A lone arginine stands out in this site, the only basic residue among glutamates, an aspartate and a scattering of aromatic and small side chains. The target is a DUF3006 domain-containing protein from Gammaproteobacteria, possibly one domain of it, and the binder is a 124-residue nanobody. All structures and binding effects here are predicted by computation, and none is measured.

Target: MKFDMSIDDNYASFIDKESGEAVFVESFDNVDFEVRIGTVTDSQEAGIIRAKTSDELNTKLEEVFRKFKGK

Starting nanobody: QVQLQESGGGLEQAGDSLRLSCAASGLTFSKYRMGWFRQAPGKEREFVAYIRSSDSTTYYTNSVKGRFTISRDNAKNTVYLQMNSLKPEDTAVYYCARVDPSGSSRDPASIKYWGQGTQVTVSS

Structure prediction before any mutation:
């Protein structure tokens, strides 16, 4: 799953149609980004990412997603 | 069936405090993010406050920061909105909402489960 959220976005969704896996990201202050992982109908909170740049945000999203899948 | 019921609204004067409650039933309350929205006469329903399910982290719209506090009691299946330093601009019907897994917590179009609303009126 590729993550390409902008640091200026307040909300983003990333859905793998083949696996049904979904990642949802929401921010109120564009510093802390709430991450939820699961499916479009059932997801769980996967933590909060702090990031100052889009590259940092997307790198951390990849890391959080990999850790969630390894469970 | 999911049911949300607000209470605690009323007529207040500017500077007063008021506490809203929202009782939830028909759901596993501790699983869900919860929010408060409001709708002033002639305006669209707007985000007020949001509380996470896992660690109870809170967020607020700018106009209420420092005056309003959202909280939850998972044992009572209840979410609260403590409203301090009320202003006439806070006059609205206040709605409790359950935030769905795939929805934005601040977009009313993402909300499927609303309470009936409770009127808060603040006179100058």
């Amino acid at each position: 799953m590729k993550f390409d959220m902008s640091i200026d976005d307040n909300y983003a969704s990333f859905i793998d149609k083949e696996s049904g896996e979904a990642v949802f990201v929401e921010s109120f202050d564009n510093v802390d980004f709430e991450v939820r992982i699961g499916t479009v109908t059932d997801s769980q909170e996967a933590g909060i990412i702090r990031a100052k740049t889009s590259d940092e945000l997307n790198t951390k999203l990849e890391e959080v997603f990999r850790k969630f899948k390894g469970k | 069936q999911v049911q949300l019921q607000e209470s605690g609204g009323g007529l207040e004067q500017a500077g007063d405090s008021l506490r809203l409650s929202c009782a939830a039933s028909g759901l596993t309350f501790s699983k869900y993010r919860m929010g408060w929205f409001r709708q002033a006469p002639g305006k669209e329903r707007e985000f007020v406050a949001y509380i996470r399910s896992s660690d109870s982290t809170t967020y607020y719209t700018n106009s209420v920061k420092g005056r309003f506090t959202i909280s939850r009691d998972n044992a009572k299946n209840t979410v609260y909105l403590q409203m301090n330093s009320l202003k006439p601009e806070d006059t609205a019907v206040y709605y409790c909402a359950r935030v769905d897994p795939s929805g934005s917590s601040r977009d009313p179009a993402s909300i499927k489960y609303w309470g009936q609303g409770t009127q808060v009126t603040v006179s100058s």

Numbering is sequential along each chain and follows no antibody scheme. Each step edits the nanobody and is compared with the baseline, the best design up to that point. The starting design has no reliably predicted pose.

## Step 1: positions 59 and 105

Tyr59His + Ser105Ala is expected to enhance affinity, and both edits enter the baseline. A defined pose emerges. His59 in CDR2 rests on the target's Phe28 and hydrogen-bonds to its Glu34, while Ala105 in CDR3 also touches Phe28 and makes a backbone hydrogen bond to target Glu26. This step cannot divide the credit between them.

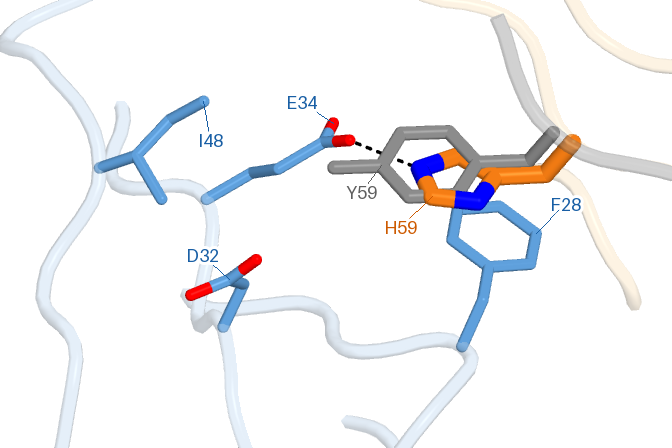
Tyr59His near target Phe28, Asp32, Glu34 and Ile48, with the old side chain gray, the new one orange and target residues blue. Each close-up shows one of several predicted models, with close polar atoms joined by dashes; the text counts only contacts that most of the models share.

## Step 2: position 52

Arg52Asn gives a predicted gain and is kept. The CDR2 arginine forms salt bridges with target Glu34 and Glu45 and lies against Ile48, whereas asparagine only hydrogen-bonds to Glu45. The binder's Tyr50 and Ser54 also give up some packing. The contacts do not explain the gain, though a compact polar residue may be easier to accommodate here.

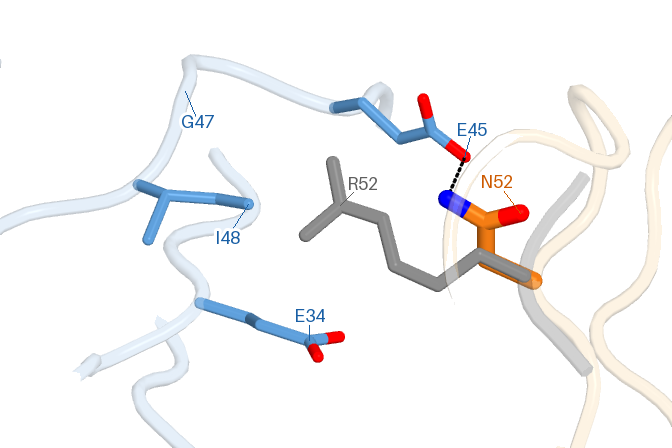
Arg52Asn with target Glu34, Glu45 and Ile48.

## Step 3: positions 33 and 104

With Arg33Asp + Ser104Ile, the modelled interface deteriorates sharply, and the pair is dropped. In the baseline, Arg33 of CDR1 forms a salt bridge with target Glu26 and lies against target Arg36 despite their like charges. Ser104 of CDR3 hydrogen-bonds to the same glutamate and touches target Tyr11. Both edits remove a partner of Glu26, so either could be why the pose becomes uncertain.

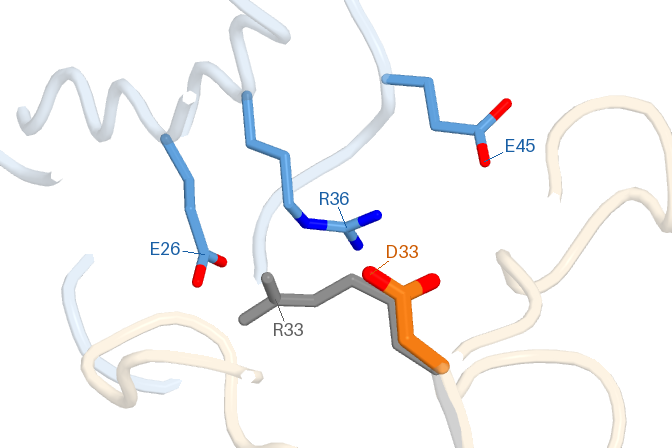
Arg33Asp with target Glu26, Arg36 and Glu45.

## Step 4: positions 33 and 106

Arg33Tyr + Arg106Lys is computed to be strongly unfavorable and is discarded. No dependable pose remains. Tyrosine cannot form the salt bridge to target Glu26. Lysine keeps the charge of CDR3's Arg106 but lacks the flat guanidinium group of a residue that hydrogen-bonds to target Asn10 and packs against Phe28. The two effects are not separated.

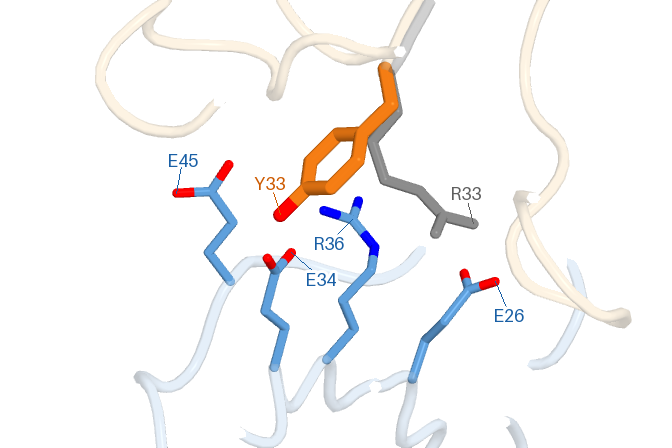
Arg33Tyr, laid onto the baseline pose, with target Glu26, Glu34, Arg36 and Glu45.

## Step 5: position 33

Arg33Trp is expected to reduce affinity greatly, so the baseline stands. This edit alone is enough to unsettle the pose. Tryptophan could in principle stack on target Arg36, but it offers Glu26 no positive charge, which suggests that a large flat surface cannot replace the salt bridge.

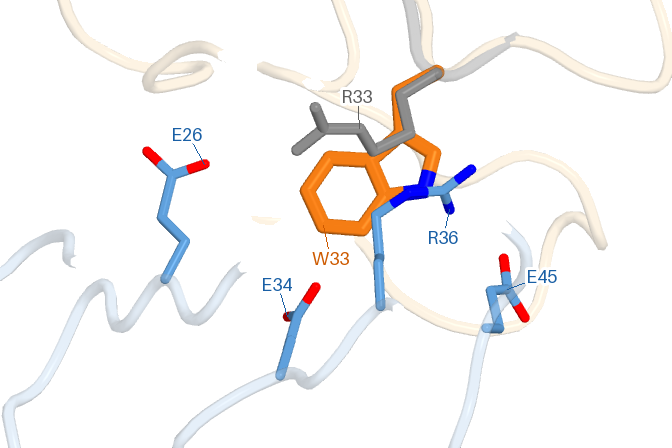
Arg33Trp, laid onto the baseline pose, with target Glu26, Glu34, Arg36 and Glu45.

## Step 6: position 105

Ala105Phe brings a predicted loss and is set aside. Alanine sits against target Phe28 with its backbone bonded to Glu26, and with phenylalanine the pose is no longer well defined. A backbone bond needs a close approach, which a bulky ring probably obstructs.

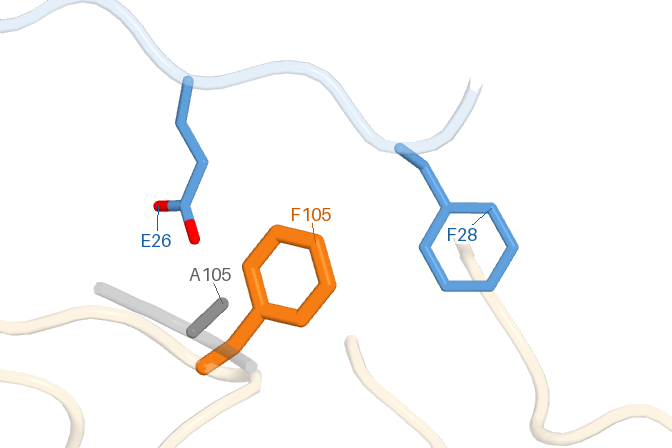
Ala105Phe with target Glu26 and Phe28.

## Step 7: position 100

The modelled interface improves with Asp100Glu, which joins the baseline. Neither acid at this CDR3 position touches the target consistently. Elsewhere, binder Tyr50 gains packing on target Glu34 and binder Ser102 on target Val40, while Ala105 loses its contact with Phe28. The benefit seems indirect, perhaps a change in how the loop sits.

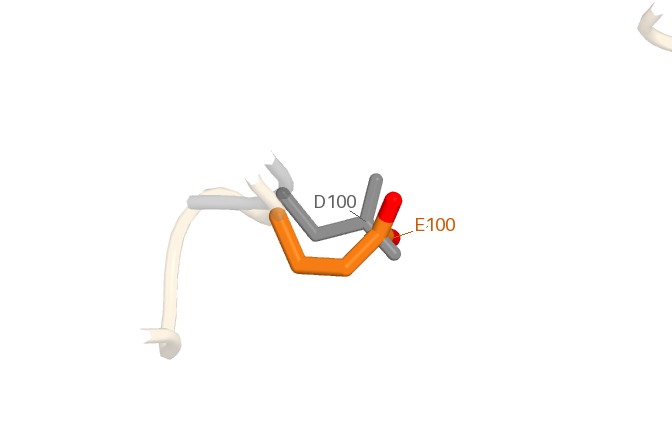
Asp100Glu, with no target residue close enough to be drawn.

## Step 8: position 104

Ser104Ala leaves predicted affinity essentially unchanged, and serine stays. Alanine still touches target Tyr11 but cannot hydrogen-bond to Glu26. The serine hydroxyl therefore appears dispensable, which points toward Arg33Asp as a cause of the loss in step 3 without clearing the bulkier isoleucine.

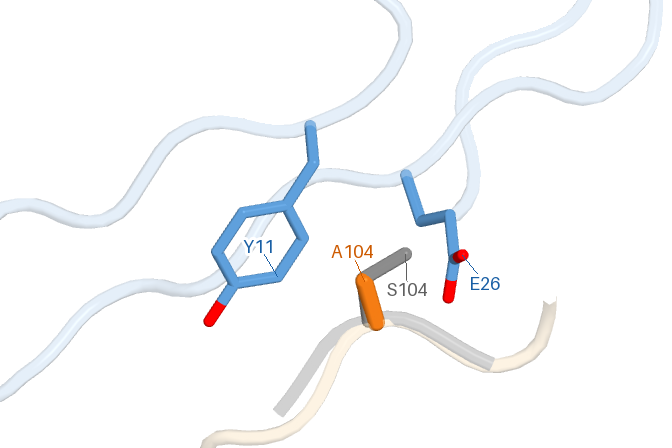
Ser104Ala with target Tyr11 and Glu26.

## Step 9: position 101

Pro101Val is computed to be favorable and is carried forward. Proline in this CDR3 position packs only against target Thr41. Valine reaches Phe24, Val40, Thr41 and Asp42, and its backbone hydrogen-bonds to target Arg36. Binder Arg106 gains a backbone bond to Glu26, while Tyr50 and Ser53 lose their contacts with target Glu34 and Glu45, respectively. The branched side chain likely fills this partly hydrophobic patch better.

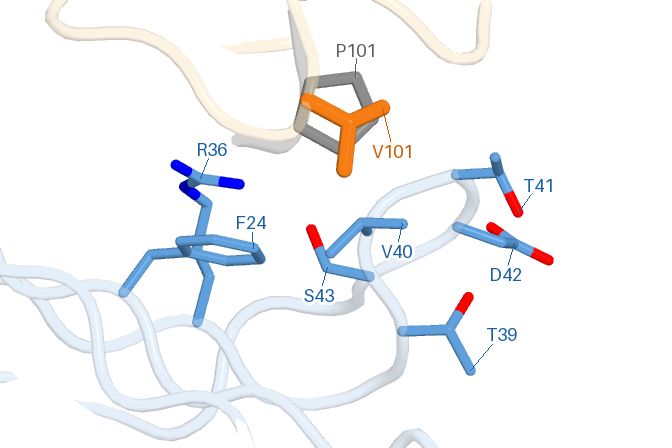
Pro101Val with target Phe24, Arg36 and the stretch from Thr39 to Ser43.

## Step 10: positions 50, 99 and 104

Tyr50Val + Val99Pro + Ser104Gly yields a predicted gain, and all three edits are retained. Valine in CDR2 preserves tyrosine's packing on target Phe28, position 99 in CDR3 stays off the target, and glycine merely grazes Tyr11 and Glu26. Binder Asn52 switches its hydrogen bond from target Glu45 to Glu34, Ser53 bonds to Glu45, and Arg106 loses its backbone bond to Glu26. Proline and glycine may reshape CDR3, but no edit can be singled out.

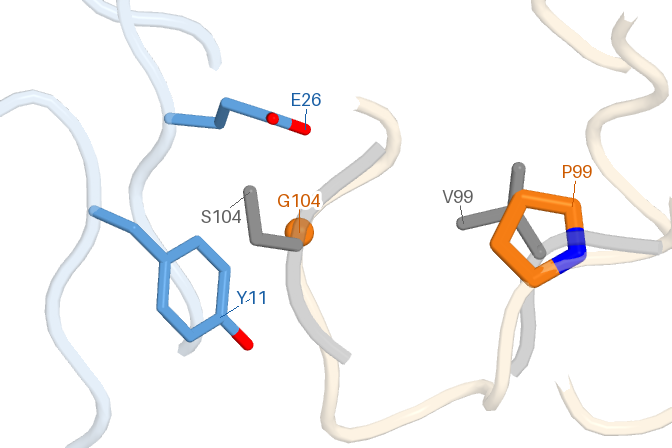
Ser104Gly and Val99Pro with target Tyr11 and Glu26.

## Step 11: positions 52, 101 and 104

A large predicted loss follows Asn52Arg + Val101Pro + Gly104Arg, and none is adopted. Arg52 restores the salt bridges to target Glu34 and Glu45, and Arg104 packs against target Tyr11. Pro101 keeps the backbone bond to Arg36 and the contact with Thr41 but lets go of Val40 and Asp42. The result is consistent with undoing steps 2 and 9, leaving the share of Arg104 unknown.

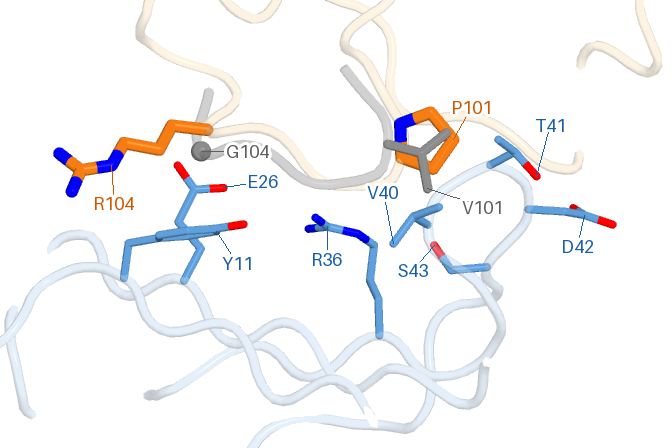
Val101Pro and Gly104Arg with target Tyr11, Glu26, Arg36 and Val40 to Ser43.

## Step 12: position 28

Thr28Ile is computed to be about neutral and is not taken up. This CDR1 position makes no lasting contact with the target as either residue, so the added hydrophobic surface presumably has nothing to bury against.

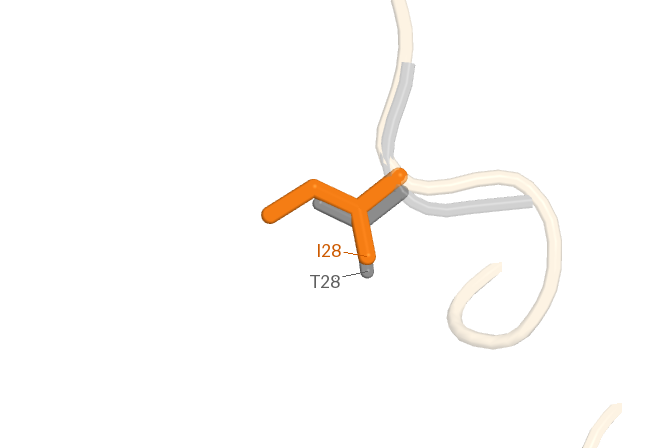
Thr28Ile, with no target residue near enough to be shown.

## Step 13: positions 33, 57 and 103

Arg33Gln + Thr57Tyr + Gly103Thr is expected to reduce affinity severely and is rejected. The pose cannot be placed with confidence. Glutamine removes the charge facing target Glu26, tyrosine enlarges a CDR2 residue that only brushes target Glu34, and threonine constrains a CDR3 backbone that bonds to target Tyr11. Given step 5, losing Arg33 could suffice.

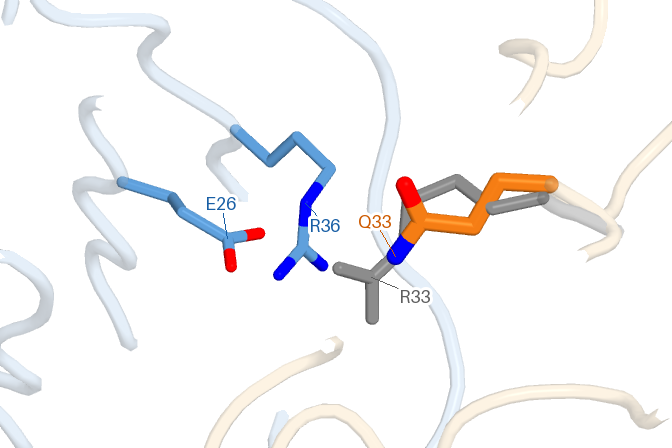
Arg33Gln, laid onto the baseline pose, with target Glu26 and Arg36.

## Step 14: position 55

Asp55Ser is expected to enhance affinity and becomes part of the baseline. The CDR2 aspartate makes a backbone hydrogen bond to target Glu45 but puts its own negative charge close by. Serine has no stable contact, so relief of repulsion is the likely benefit. Binder Asn52 returns from Glu34 to Glu45 and Thr57 now bonds to Glu34, while Phe47 and His59 lose packing on target Phe28 and Glu34, respectively.

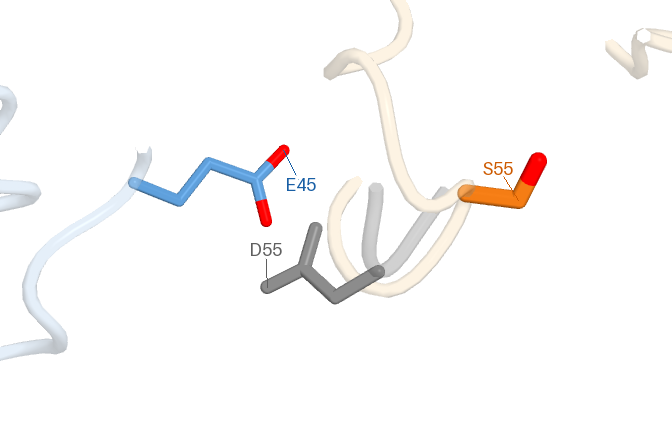
Asp55Ser with target Glu45.

## Step 15: position 59

With His59Tyr the modelled interface deteriorates, and histidine stays. Tyrosine keeps the packing on target Phe28 and the hydrogen bond to Glu34. It even adds packing on Glu34, and binder Phe47 regains Phe28. These contacts do not account for the loss, but the reversal suggests that histidine contributed in step 1.

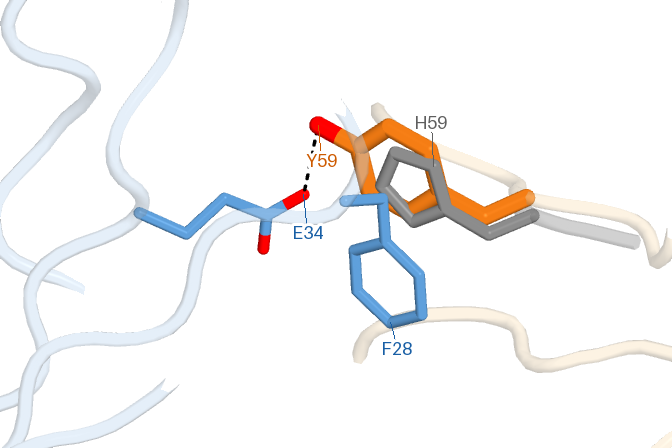
His59Tyr with target Phe28 and Glu34.

## Step 16: position 105

Ala105Arg is computed to be highly unfavorable and is abandoned. Alanine's backbone bonds to target Glu26, and although a positive charge might seem to suit that neighbor, the pose becomes unreliable. Together with the phenylalanine result, this suggests that there is little room here.

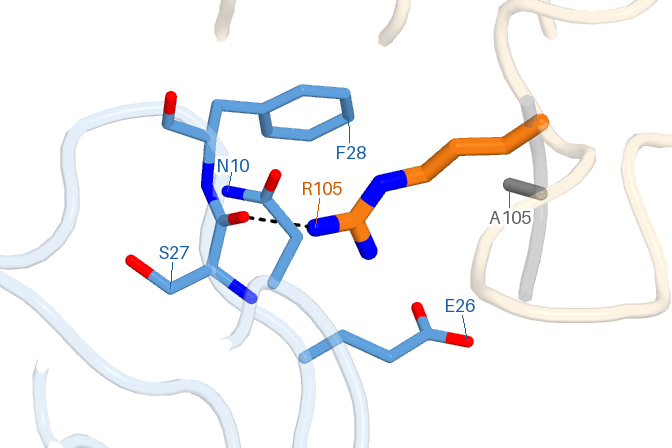
Ala105Arg with target Asn10, Glu26, Ser27 and Phe28.

## Step 17: positions 32, 57 and 104

Tyr32Glu + Thr57Tyr + Gly104Leu produces a steep predicted loss, and the baseline is unchanged. No convincing pose is found. Glutamate adds negative charge in CDR1, where tyrosine skims target Thr41, next to Asp42. Tyr57 replaces a threonine that now bonds to and packs against target Glu34, and leucine adds bulk near Tyr11 and Glu26. Any of these could be responsible.

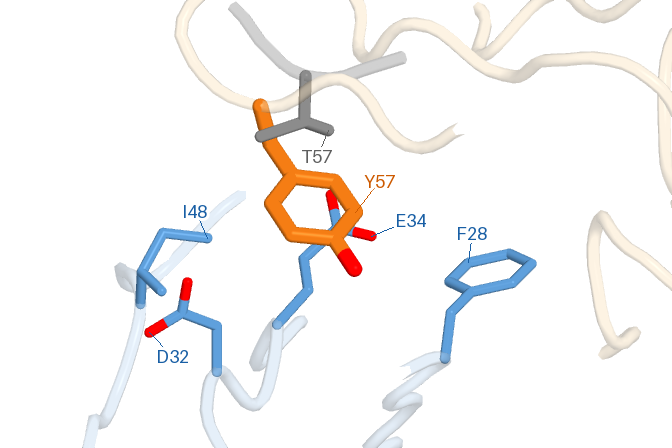
Thr57Tyr with target Phe28, Asp32, Glu34 and Ile48.

## Step 18: position 33

Arg33Ser is expected to reduce affinity drastically and is not kept. Serine can supply neither the salt bridge to target Glu26 nor arginine's long surface against Arg36, and the pose is again uncertain. Since a small replacement fares as poorly as a large one, the loss of arginine itself is the likely cause.

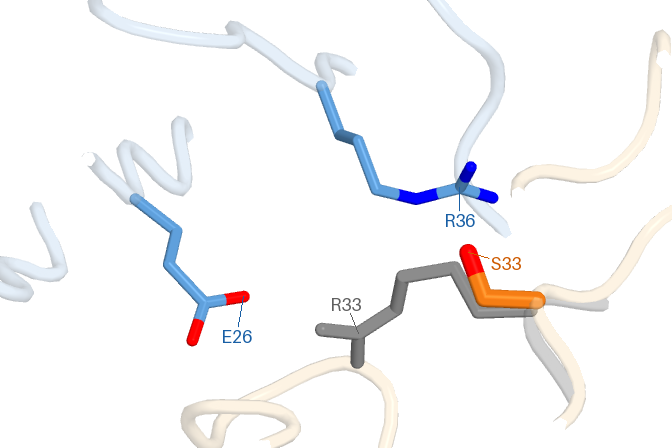
Arg33Ser with target Glu26 and Arg36.

## What the predictions favor

The best design is the baseline from step 14, carrying Tyr50Val + Arg52Asn + Asp55Ser + Tyr59His + Val99Pro + Asp100Glu + Pro101Val + Ser104Gly + Ser105Ala. It is computed to be far more favorable than the start and has a confidently modelled interface.

Final nanobody: QVQLQESGGGLEQAGDSLRLSCAASGLTFSKYRMGWFRQAPGKEREFVAVINSSSSTTHYTNSVKGRFTISRDNAKNTVYLQMNSLKPEDTAVYYCARPEVSGGARDPASIKYWGQGTQVTVSS

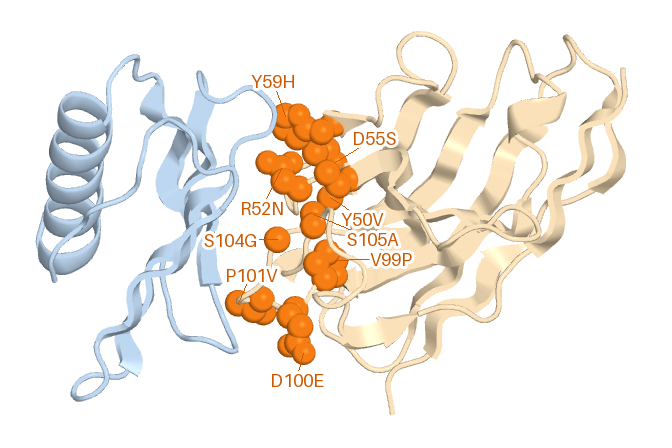
The final complex, target pale blue and binder pale orange, with side chains that differ from the start as orange spheres.

Most clearly, the predictions favor arginine at binder position 33, paired with target Glu26 and lying against Arg36. Every variant without it loses its pose. Binder Lys31 adds a salt bridge to target Asp42, though it is never varied.

Toward target Glu34 and Glu45, the models prefer compact, neutral hydrogen-bonding residues in CDR2, namely Asn52, Ser53, Ser54, Thr57 and His59. Target Phe28 is covered by the binder's Val50, His59 and Arg106. In CDR3, the predictions favor a branched hydrophobic residue at 101, against target Phe24 and Val40. A run of small residues follows from 102 to 105, whose backbone bonds to target Tyr11 and Glu26.

The edits to avoid are those that remove Arg33, add bulk at 105, or restore Arg52, Asp55, Tyr59 or Pro101. Large residues at 57, 103 and 104 are suspect, although they appear only alongside other edits. Acidic as this site is, extra positive charge and extra contacts do not reliably raise predicted affinity.